The target, a host attachment protein from Burkholderiaceae, had the sequence: MTTISWVVVADGNRARIFETNGLKLDLREIEGFTDPQARTRDPSLRNGEPGQNAMPAQNSPDDTARDQFARMLVDYLDKGRLQQRFTRLRLAIEPRFLGLVRRHMTEETRKLVFDEISGDISKMAPKDIQRHLEQHG

The starting design, an 86-residue minibinder, had the sequence: SLEERARRAKRVLRRALKRLAERDDEPVAEFIEDLAAALVLAPSGGTLEPVRRGIREVRRKAAERLDEESRREVERIIRELERELA

Co-folded model of the target and the binder:
Amino acid sequence: MTTISWVVVADGNRARIFETNGLKLDLREIEGFTDPQARTRDPSLRNGEPGQNAMPAQNSPDDTARDQFARMLVDYLDKGRLQQRFTRLRLAIEPRFLGLVRRHMTEETRKLVFDEISGDISKMAPKDIQRHLEQHG
Amino acid sequence: SLEERARRAKRVLRRALKRLAERDDEPVAEFIEDLAAALVLAPSGGTLEPVRRGIREVRRKAAERLDEESRREVERIIRELERELA
């Protein structure tokens, strides 16, 4: 019961964080984030949540918005580490976005990453994500 | 190359963790996760020394904390890992 892993599934438009006990991949989604700029780029991310009162969508490109999104994700992970909400991380992050995430990670959080999984799986349903993670390698 | 060895070593550790998960063997798996984390870091540092240091630490701690059967499983996995790091 004391071993909690988080699985971070993300690309530059969205991030989803799952929690699991021990080694089993019974994923429980605990957080979801969408880059405010992603709503302009991908209408399927418009779930009609008016409470997310982010900045207006901008046509700015791009690398700045994704970098800010990566920083937000890493800040969330750092807080989770400091609060002892997990002891290990798996990262299933699209490669371009992974580079941005790595630039913001502290050494303390980076040391908890024991697996980096290739593949663009951020759009999959949770059961498909679980199956992919069970079959990777 | 360093990257090729790291990739093969990663496959060894992933297979081991999959087997340990199927058996629900958390004590052994925690040690193997330590090695996997060291391996994720190694390519950016340009050396496999973090993994070799991790192996030494795991051998010492396993001798102190695990029963003989579990210790033998850890050692079997370590030997397979060392083969890919050579």
């Amino acid at each position: 019961m004391t071993t909690i892993s988080w699985v971070v599934v993300a690309d530059g438009n969205r991030a989803r964080i799952f929690e699991t006990n021990g080694l089993k991949l019974d994923l429980r989604e605990i957080e979801g984030f969408t880059d405010p700029q992603a709503r302009t780029r991908d209408p399927s991310l418009r779930n009609g949540e008016p409470g997310q009162n982010a900045m207006p969508a901008q046509n700015s490109p791009d690398d700045t918005a994704r970098d800010q999104f990566a920083r937000m994700l890493v800040d969330y992970l750092d807080k989770g580490r400091l609060q002892q909400r997990f002891t290990r991380l798996r990262l299933a992050i699209e490669p371009r976005f992974l580079g941005l995430v790595r630039r913001h990670m502290t050494e303390e959080t980076r040391k908890l990453v024991f697996d980096e999984i290739s593949g663009d799986i951020s759009k999959m349903a949770p059961k498909d994500i679980q199956r992919h993670l069970e079959q990777h390698g | 190359s360093l990257e090729e060895r790291a990739r093969r070593a990663k496959r060894v550790l992933r297979r081991a963790l999959k087997r340990l998960a199927e058996r629900d063997d958390e004590p052994v798996a925690e040690f193997i996760e330590d090695l996997a984390a060291a391996l994720v870091l190694a390519p950016s540092g340009g050396t496999l020394e973090p993994v070799r240091r991790g192996i030494r630490e795991v051998r010492r701690k396993a001798a102190e904390r695990l029963d003989e059967e579990s210790r033998r499983e850890v050692e079997r996995i370590i030997r397979e890992l060392e083969r890919e790091l050579a």

The site centred on target Phe114, a loop residue followed by the acidic strand residues Asp115 and Glu116, and extended to target Leu23 and Arg88. The binder's first helix presented Lys10 and Arg14 to the acidic stretch, while its second helix paired Glu33 and Asp34 with target Arg88. Binder Leu17, Ala36, Ala37 and Val40 gathered around the phenylalanine ring. All structures and effects described here came from computation, and none was measured in the laboratory.

Lys10Tyr, in the binder's first helix, sharply decreased predicted affinity. The lysine had formed a salt bridge with target Asp115 and a hydrogen bond to the backbone of target Glu116. The variant could not be placed reliably on the target, perhaps because a neutral aromatic ring could not replace that charge pairing.

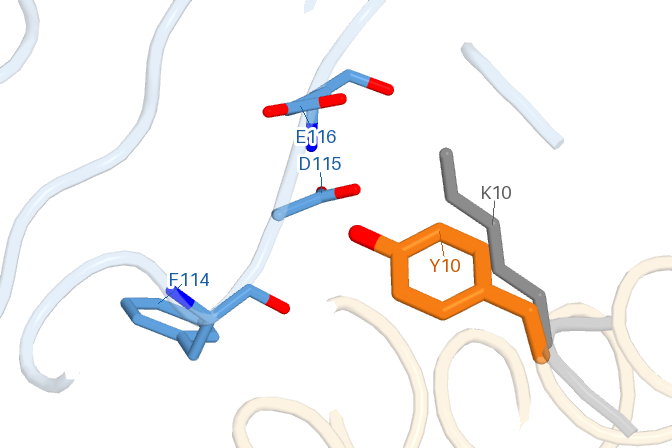
Lys10Tyr is overlaid on the parent's pose, with the old side chain gray, the new one orange, and target Phe114, Asp115 and Glu116 blue. Here and below, any dashes link polar atoms that lie close in one sampled model; a bond that most other predictions lack is treated as absent in the text.

Lys18Arg left predicted affinity essentially unchanged, and the parent sequence was retained. At this first-helix position, lysine and arginine alike only grazed target Glu134, so the swap preserved the charge without creating a firm contact. Binder Arg14 lost its hydrogen bond to the backbone of target Glu116 at no evident cost.

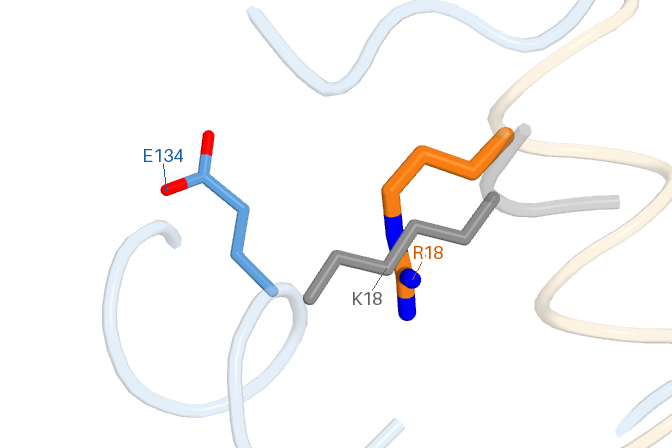
Lys18Arg is shown beside target Glu134.

With Leu20Tyr, predicted affinity decreased. The leucine, also in the first helix, had only brushed target Leu23, and the variant gave no dependable binding geometry. So faint a contact did not explain the loss, although the larger ring may have disturbed the binder's own packing.

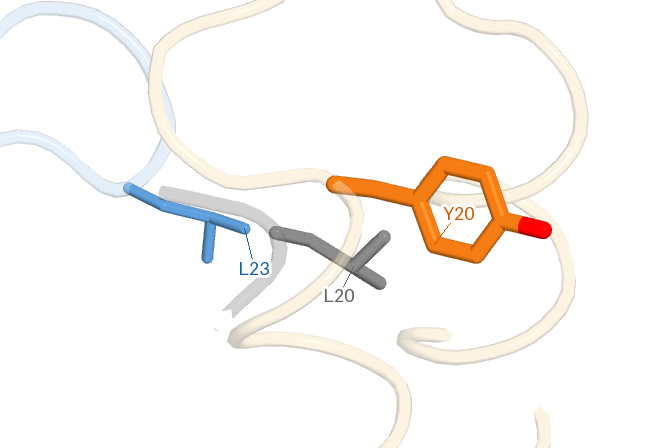
Leu20Tyr is shown with target Leu23.

Val40Tyr, in the second helix, caused a large decrease in predicted affinity. The valine had rested against target Phe114 and Glu116, whereas the tyrosine variant had no well-defined position on the target. A space suited to a compact aliphatic group probably could not accommodate a long, rigid ring.

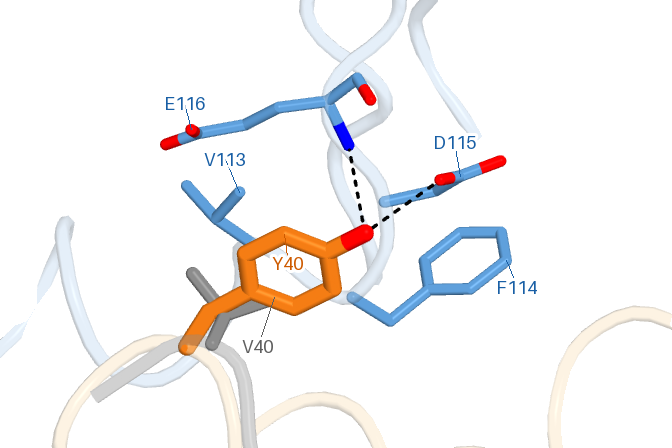
Val40Tyr appears alongside target Val113, Phe114, Asp115 and Glu116.

Arg14Lys made no appreciable difference to predicted affinity and was not kept. From the first helix, the arginine had formed a salt bridge with target Asp115, hydrogen-bonded to the Glu116 backbone, and both leaned on and hydrogen-bonded to target His136. Lysine preserved the salt bridge and lay against target Gly137, while binder Glu30 gained a backbone hydrogen bond with target Arg88. The new contacts may have offset those lost.

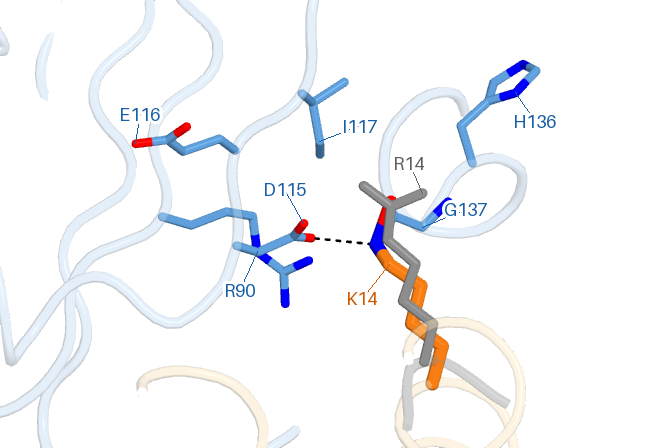
Arg14Lys is shown among target Arg90, Asp115, Glu116, His136 and Gly137.

Arg14Val greatly decreased predicted affinity. It removed the side chain that had reached target Asp115, Glu116 and His136, and no trustworthy model of the complex emerged. Valine is short and branches at its beta carbon, which suits a helix poorly, so either reach or helix stability could have suffered.

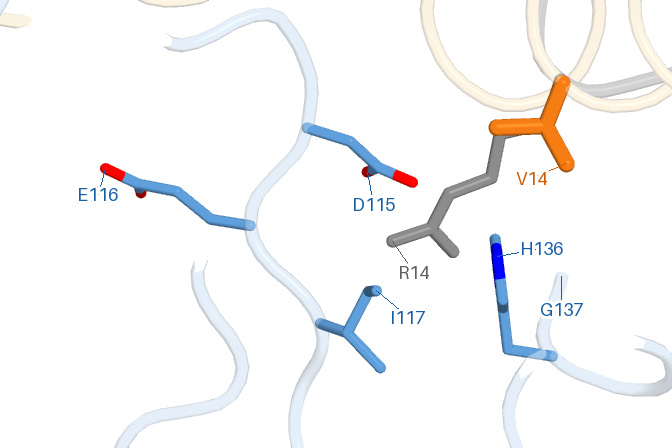
Arg14Val is superimposed on the parent's pose near target Asp115, Glu116 and His136.

After Arg14Leu, predicted affinity stayed about level, and the parent sequence stood. Leucine gave up the arginine's salt bridge and hydrogen bonds and simply nestled against target His136 and Gly137. Positive charge thus appeared dispensable here, which pointed to shape as the likelier problem with valine.

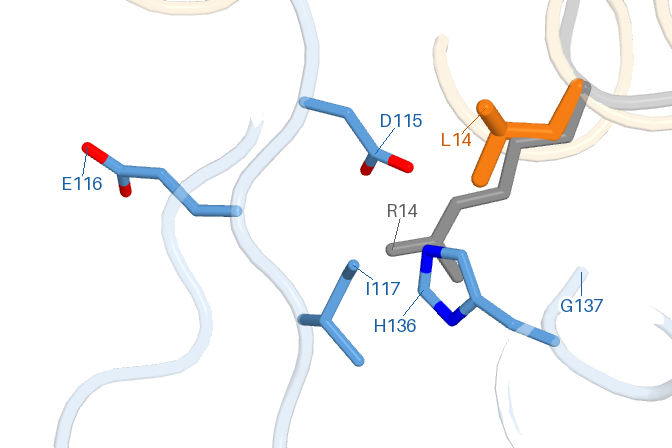
Arg14Leu is drawn with target Asp115, Glu116, His136 and Gly137.

Ala37Val brought a steep decrease in predicted affinity. The alanine's methyl group had projected from the second helix onto target Phe114, and with valine the binding arrangement became uncertain. The helix probably approached the target too closely at this point to admit a branched side chain.

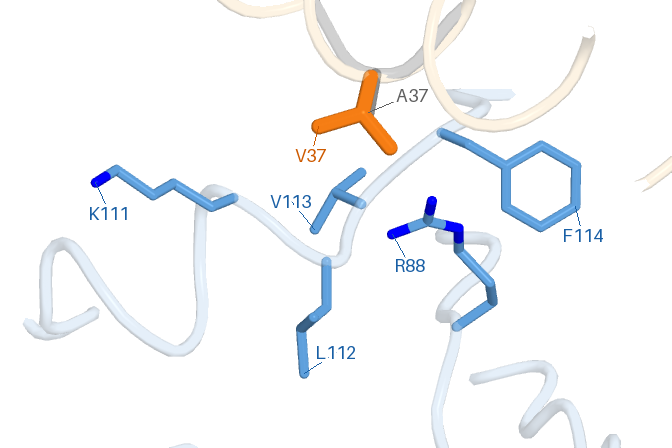
Ala37Val is laid onto the parent's pose beside target Arg88, Lys111 and Phe114.

Glu33Asp decreased predicted affinity severely. The glutamate, in the second helix, had lain against target Arg88 and Phe114 while forming a salt bridge with the arginine. Aspartate kept the charge, yet the variant could not be positioned with confidence. Shortening the side chain by a methylene group may have cost both reach and packing surface.

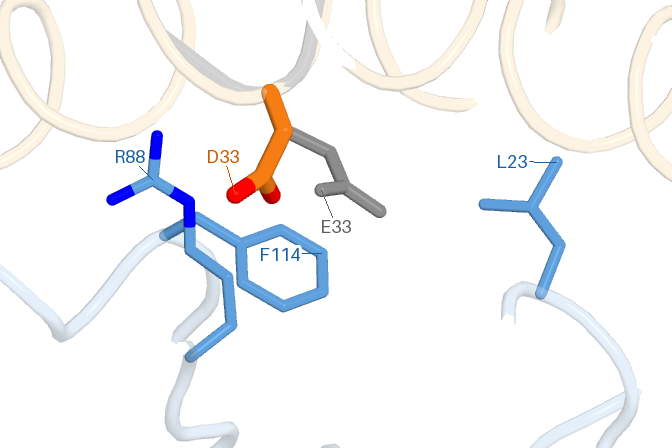
Glu33Asp is overlaid on the parent's pose with target Leu23, Arg88 and Phe114.

At the neighbouring position, Asp34Leu produced a large drop in predicted affinity. The aspartate had been paired with target Arg88, and the leucine variant yielded no reliable complex. A hydrocarbon side chain cannot form that salt bridge and was presumably a poor neighbour for the charged guanidinium group.

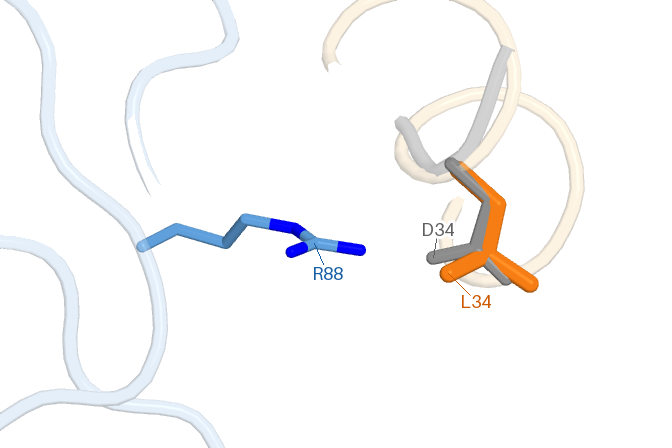
Asp34Leu is superimposed on the parent's pose next to target Arg88.

With Leu17Asp, predicted affinity fell far below that of the parent sequence. This first-helix leucine had helped cover target Phe114, and without it the binder's placement was unresolved. A carboxylate is costly to remove from water, and the face of an aromatic ring would probably have offered little in return.

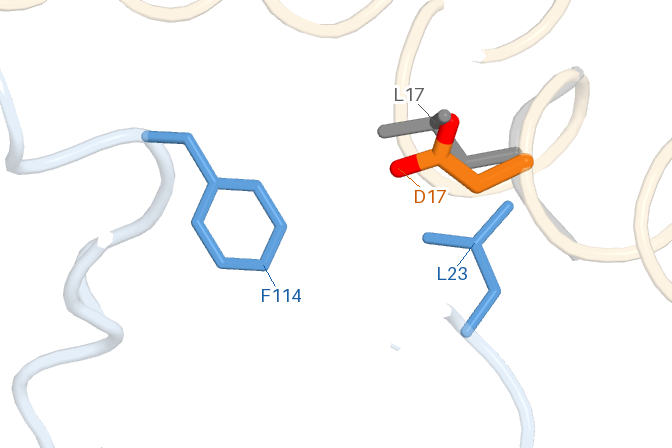
Leu17Asp is shown with target Leu23 and Phe114.

Ala21Leu, one helical turn further along, strongly decreased predicted affinity. The alanine had sat against target Leu23, but no convincing arrangement was found for the variant. Although leucine matched the nonpolar character of that loop residue, its bulk may have held the surfaces apart.

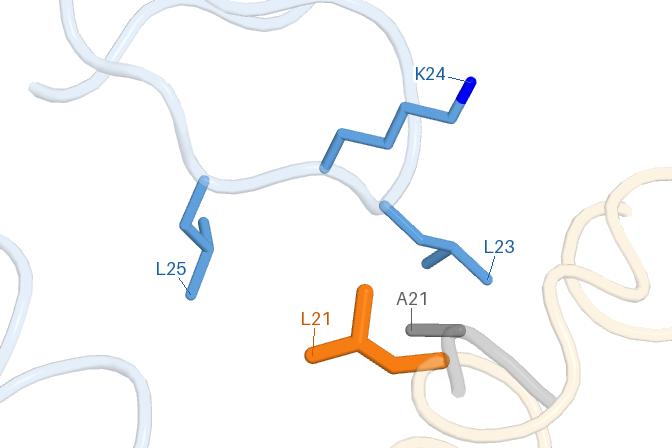
Ala21Leu appears beside target Leu23, Lys24 and Leu25.

Arg14Met had little effect on predicted affinity and was not carried forward. Methionine rested against target Asp115 in place of the arginine's polar contacts, and binder Glu33 ceased to lean on target Phe114. The result again suggested that a sufficiently long neutral side chain could serve here.

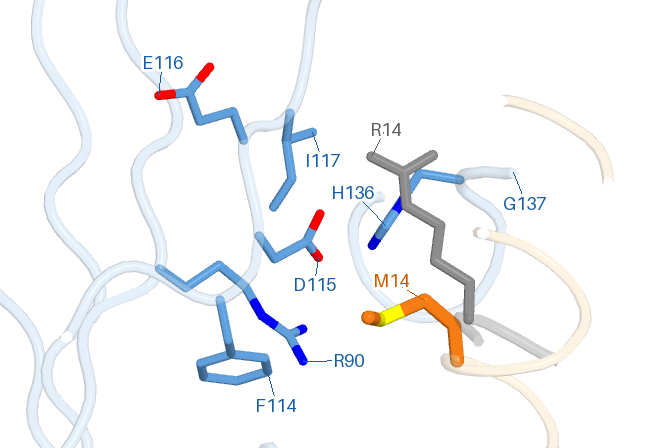
Arg14Met is drawn among target Arg90, Phe114, Asp115, Glu116 and His136.

Arg14His gave about the same predicted affinity as the parent sequence, which remained in place. Histidine lay against target Gly137 and reproduced none of the arginine's bonds to target Asp115, Glu116 or His136. Of the residues tried at this position, only the short, beta-branched valine had been disfavoured.

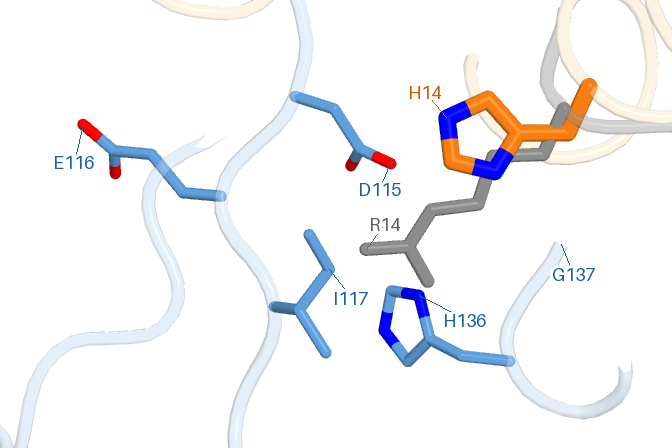
Arg14His is shown near target Asp115, Glu116, His136 and Gly137.

Glu33Tyr increased predicted affinity, and this variant became the parent sequence. Tyrosine surrendered the salt bridge to target Arg88 but still packed against that residue and Phe114, and it also reached target Thr3 and Leu23. Binder Glu30 took up a salt bridge with target Arg88, binder Glu26 settled against target Thr2, and binder Arg14 lost its hydrogen bond to the target's Glu116 backbone. Together with the aspartate result, this suggested that reach and surface coverage mattered more than charge at position 33.

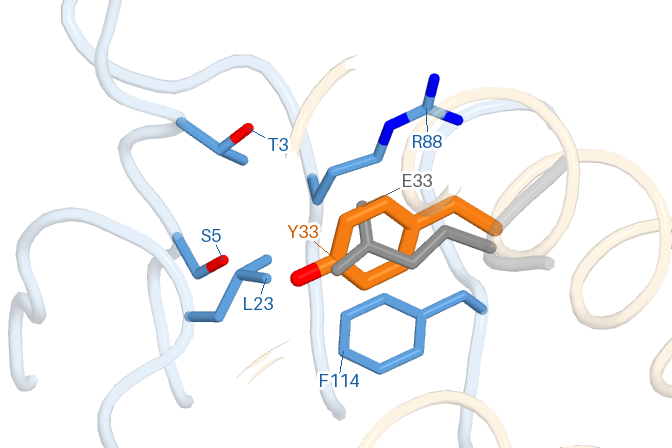
Glu33Tyr is shown with target Thr3, Leu23, Arg88 and Phe114.

Ser44His raised predicted affinity and joined Tyr33 in the parent sequence. The serine, in the second helix, had made no persistent contact with the target. Histidine packed against and hydrogen-bonded to target Arg102 and Glu116, plausibly because its ring reaches further and can both donate and accept hydrogen bonds. Elsewhere, binder Leu17 gained contact with target Leu23 as binder Ala21 and Glu26 lost theirs. Binder Arg14 lost a hydrogen bond to the backbone of target His136 and came near the like charge of target Arg90.

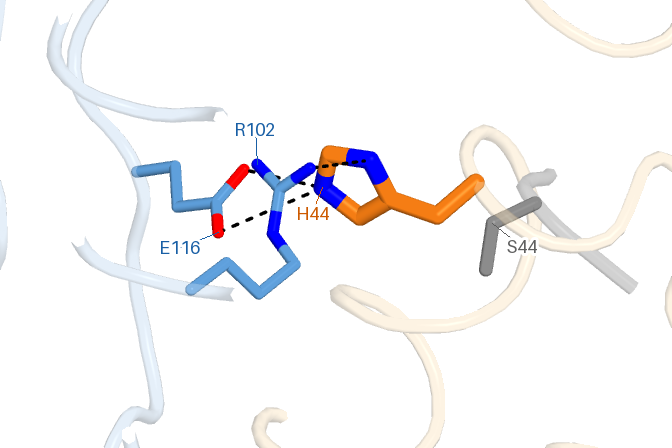
Ser44His appears with target Arg102 and Glu116.

Lys18Arg, now made in the parent sequence carrying Tyr33 and His44, left predicted affinity much as it was and was not adopted. The lysine had skimmed target Leu23, and arginine made only glancing contact with target Leu23, Glu134 and Gly137. The position seemed to remain peripheral.

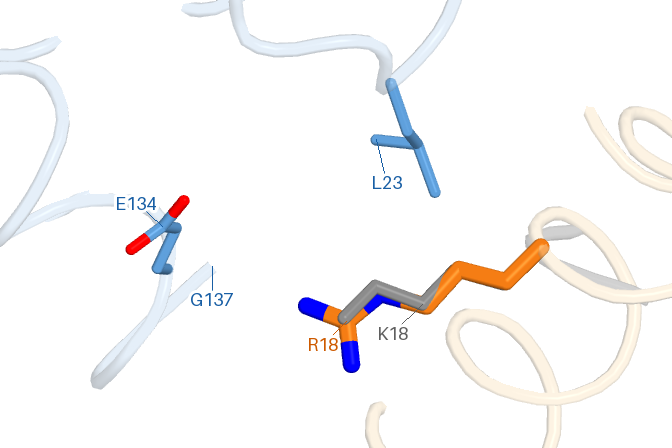
Lys18Arg is drawn with target Leu23, Glu134 and Gly137.

Asp34Glu decreased predicted affinity, so the aspartate stayed. The longer glutamate lost the salt bridge to target Arg88 and found no stable partner. Packing also lapsed between binder Leu17, Glu26 and Tyr33 and target Leu23, Met1 and Thr3, respectively. Binder Ala21 and Glu26 returned to target Leu23, and binder Arg14 regained its bond to the target's His136 backbone, apparently without making up the difference. As leucine had also been unfavourable, the position seemed to require both a negative charge and the appropriate length.

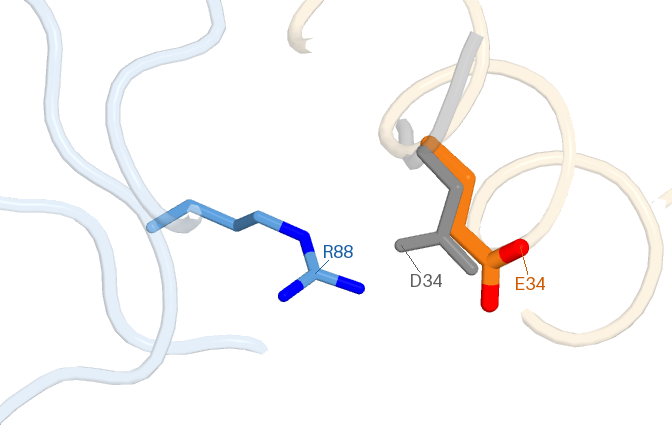
Asp34Glu is shown beside target Arg88.

The best design overall was Glu33Tyr + Ser44His, with a confidently modelled interface and a predicted affinity far above that of the starting design. Its sequence was: SLEERARRAKRVLRRALKRLAERDDEPVAEFIYDLAAALVLAPHGGTLEPVRRGIREVRRKAAERLDEESRREVERIIRELERELA

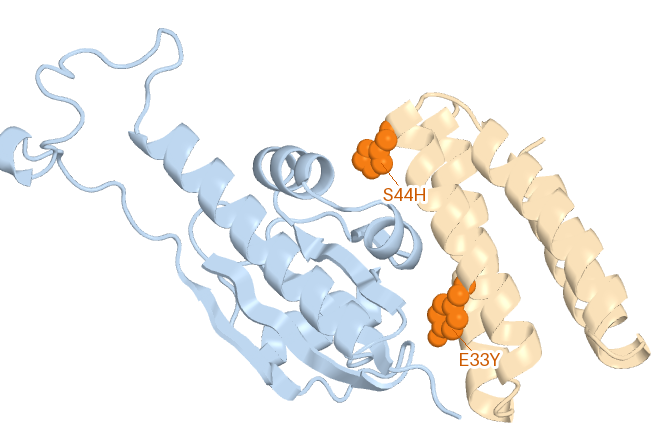
The whole final complex is shown with the target pale blue, the binder pale orange, and the side chains introduced by Glu33Tyr + Ser44His as orange spheres.

The predictions favoured a closely fitted nonpolar centre over target Phe114 and Leu23, bordered by specific polar contacts. In the binder, that centre comprised Leu17, a small Ala36, a compact Val40 and the broad ring of Tyr33, which spanned target Thr3, Arg88 and Phe114. Around it, the preferred binder residues were a positive Lys10 for target Asp115, a short acidic Asp34 supported by Glu30 for target Arg88, and a hydrogen-bonding His44 for target Arg102 and Glu116, with binder Glu26 meeting the target's N-terminus. Binder position 14 accepted varied side chains other than valine, and position 18 accepted either lysine or arginine. The predictions argued against added bulk at binder positions 20, 21, 37 and 40, an acid at 17, a shortened side chain at 33, and swaps that broke the salt bridges at 10 and 34.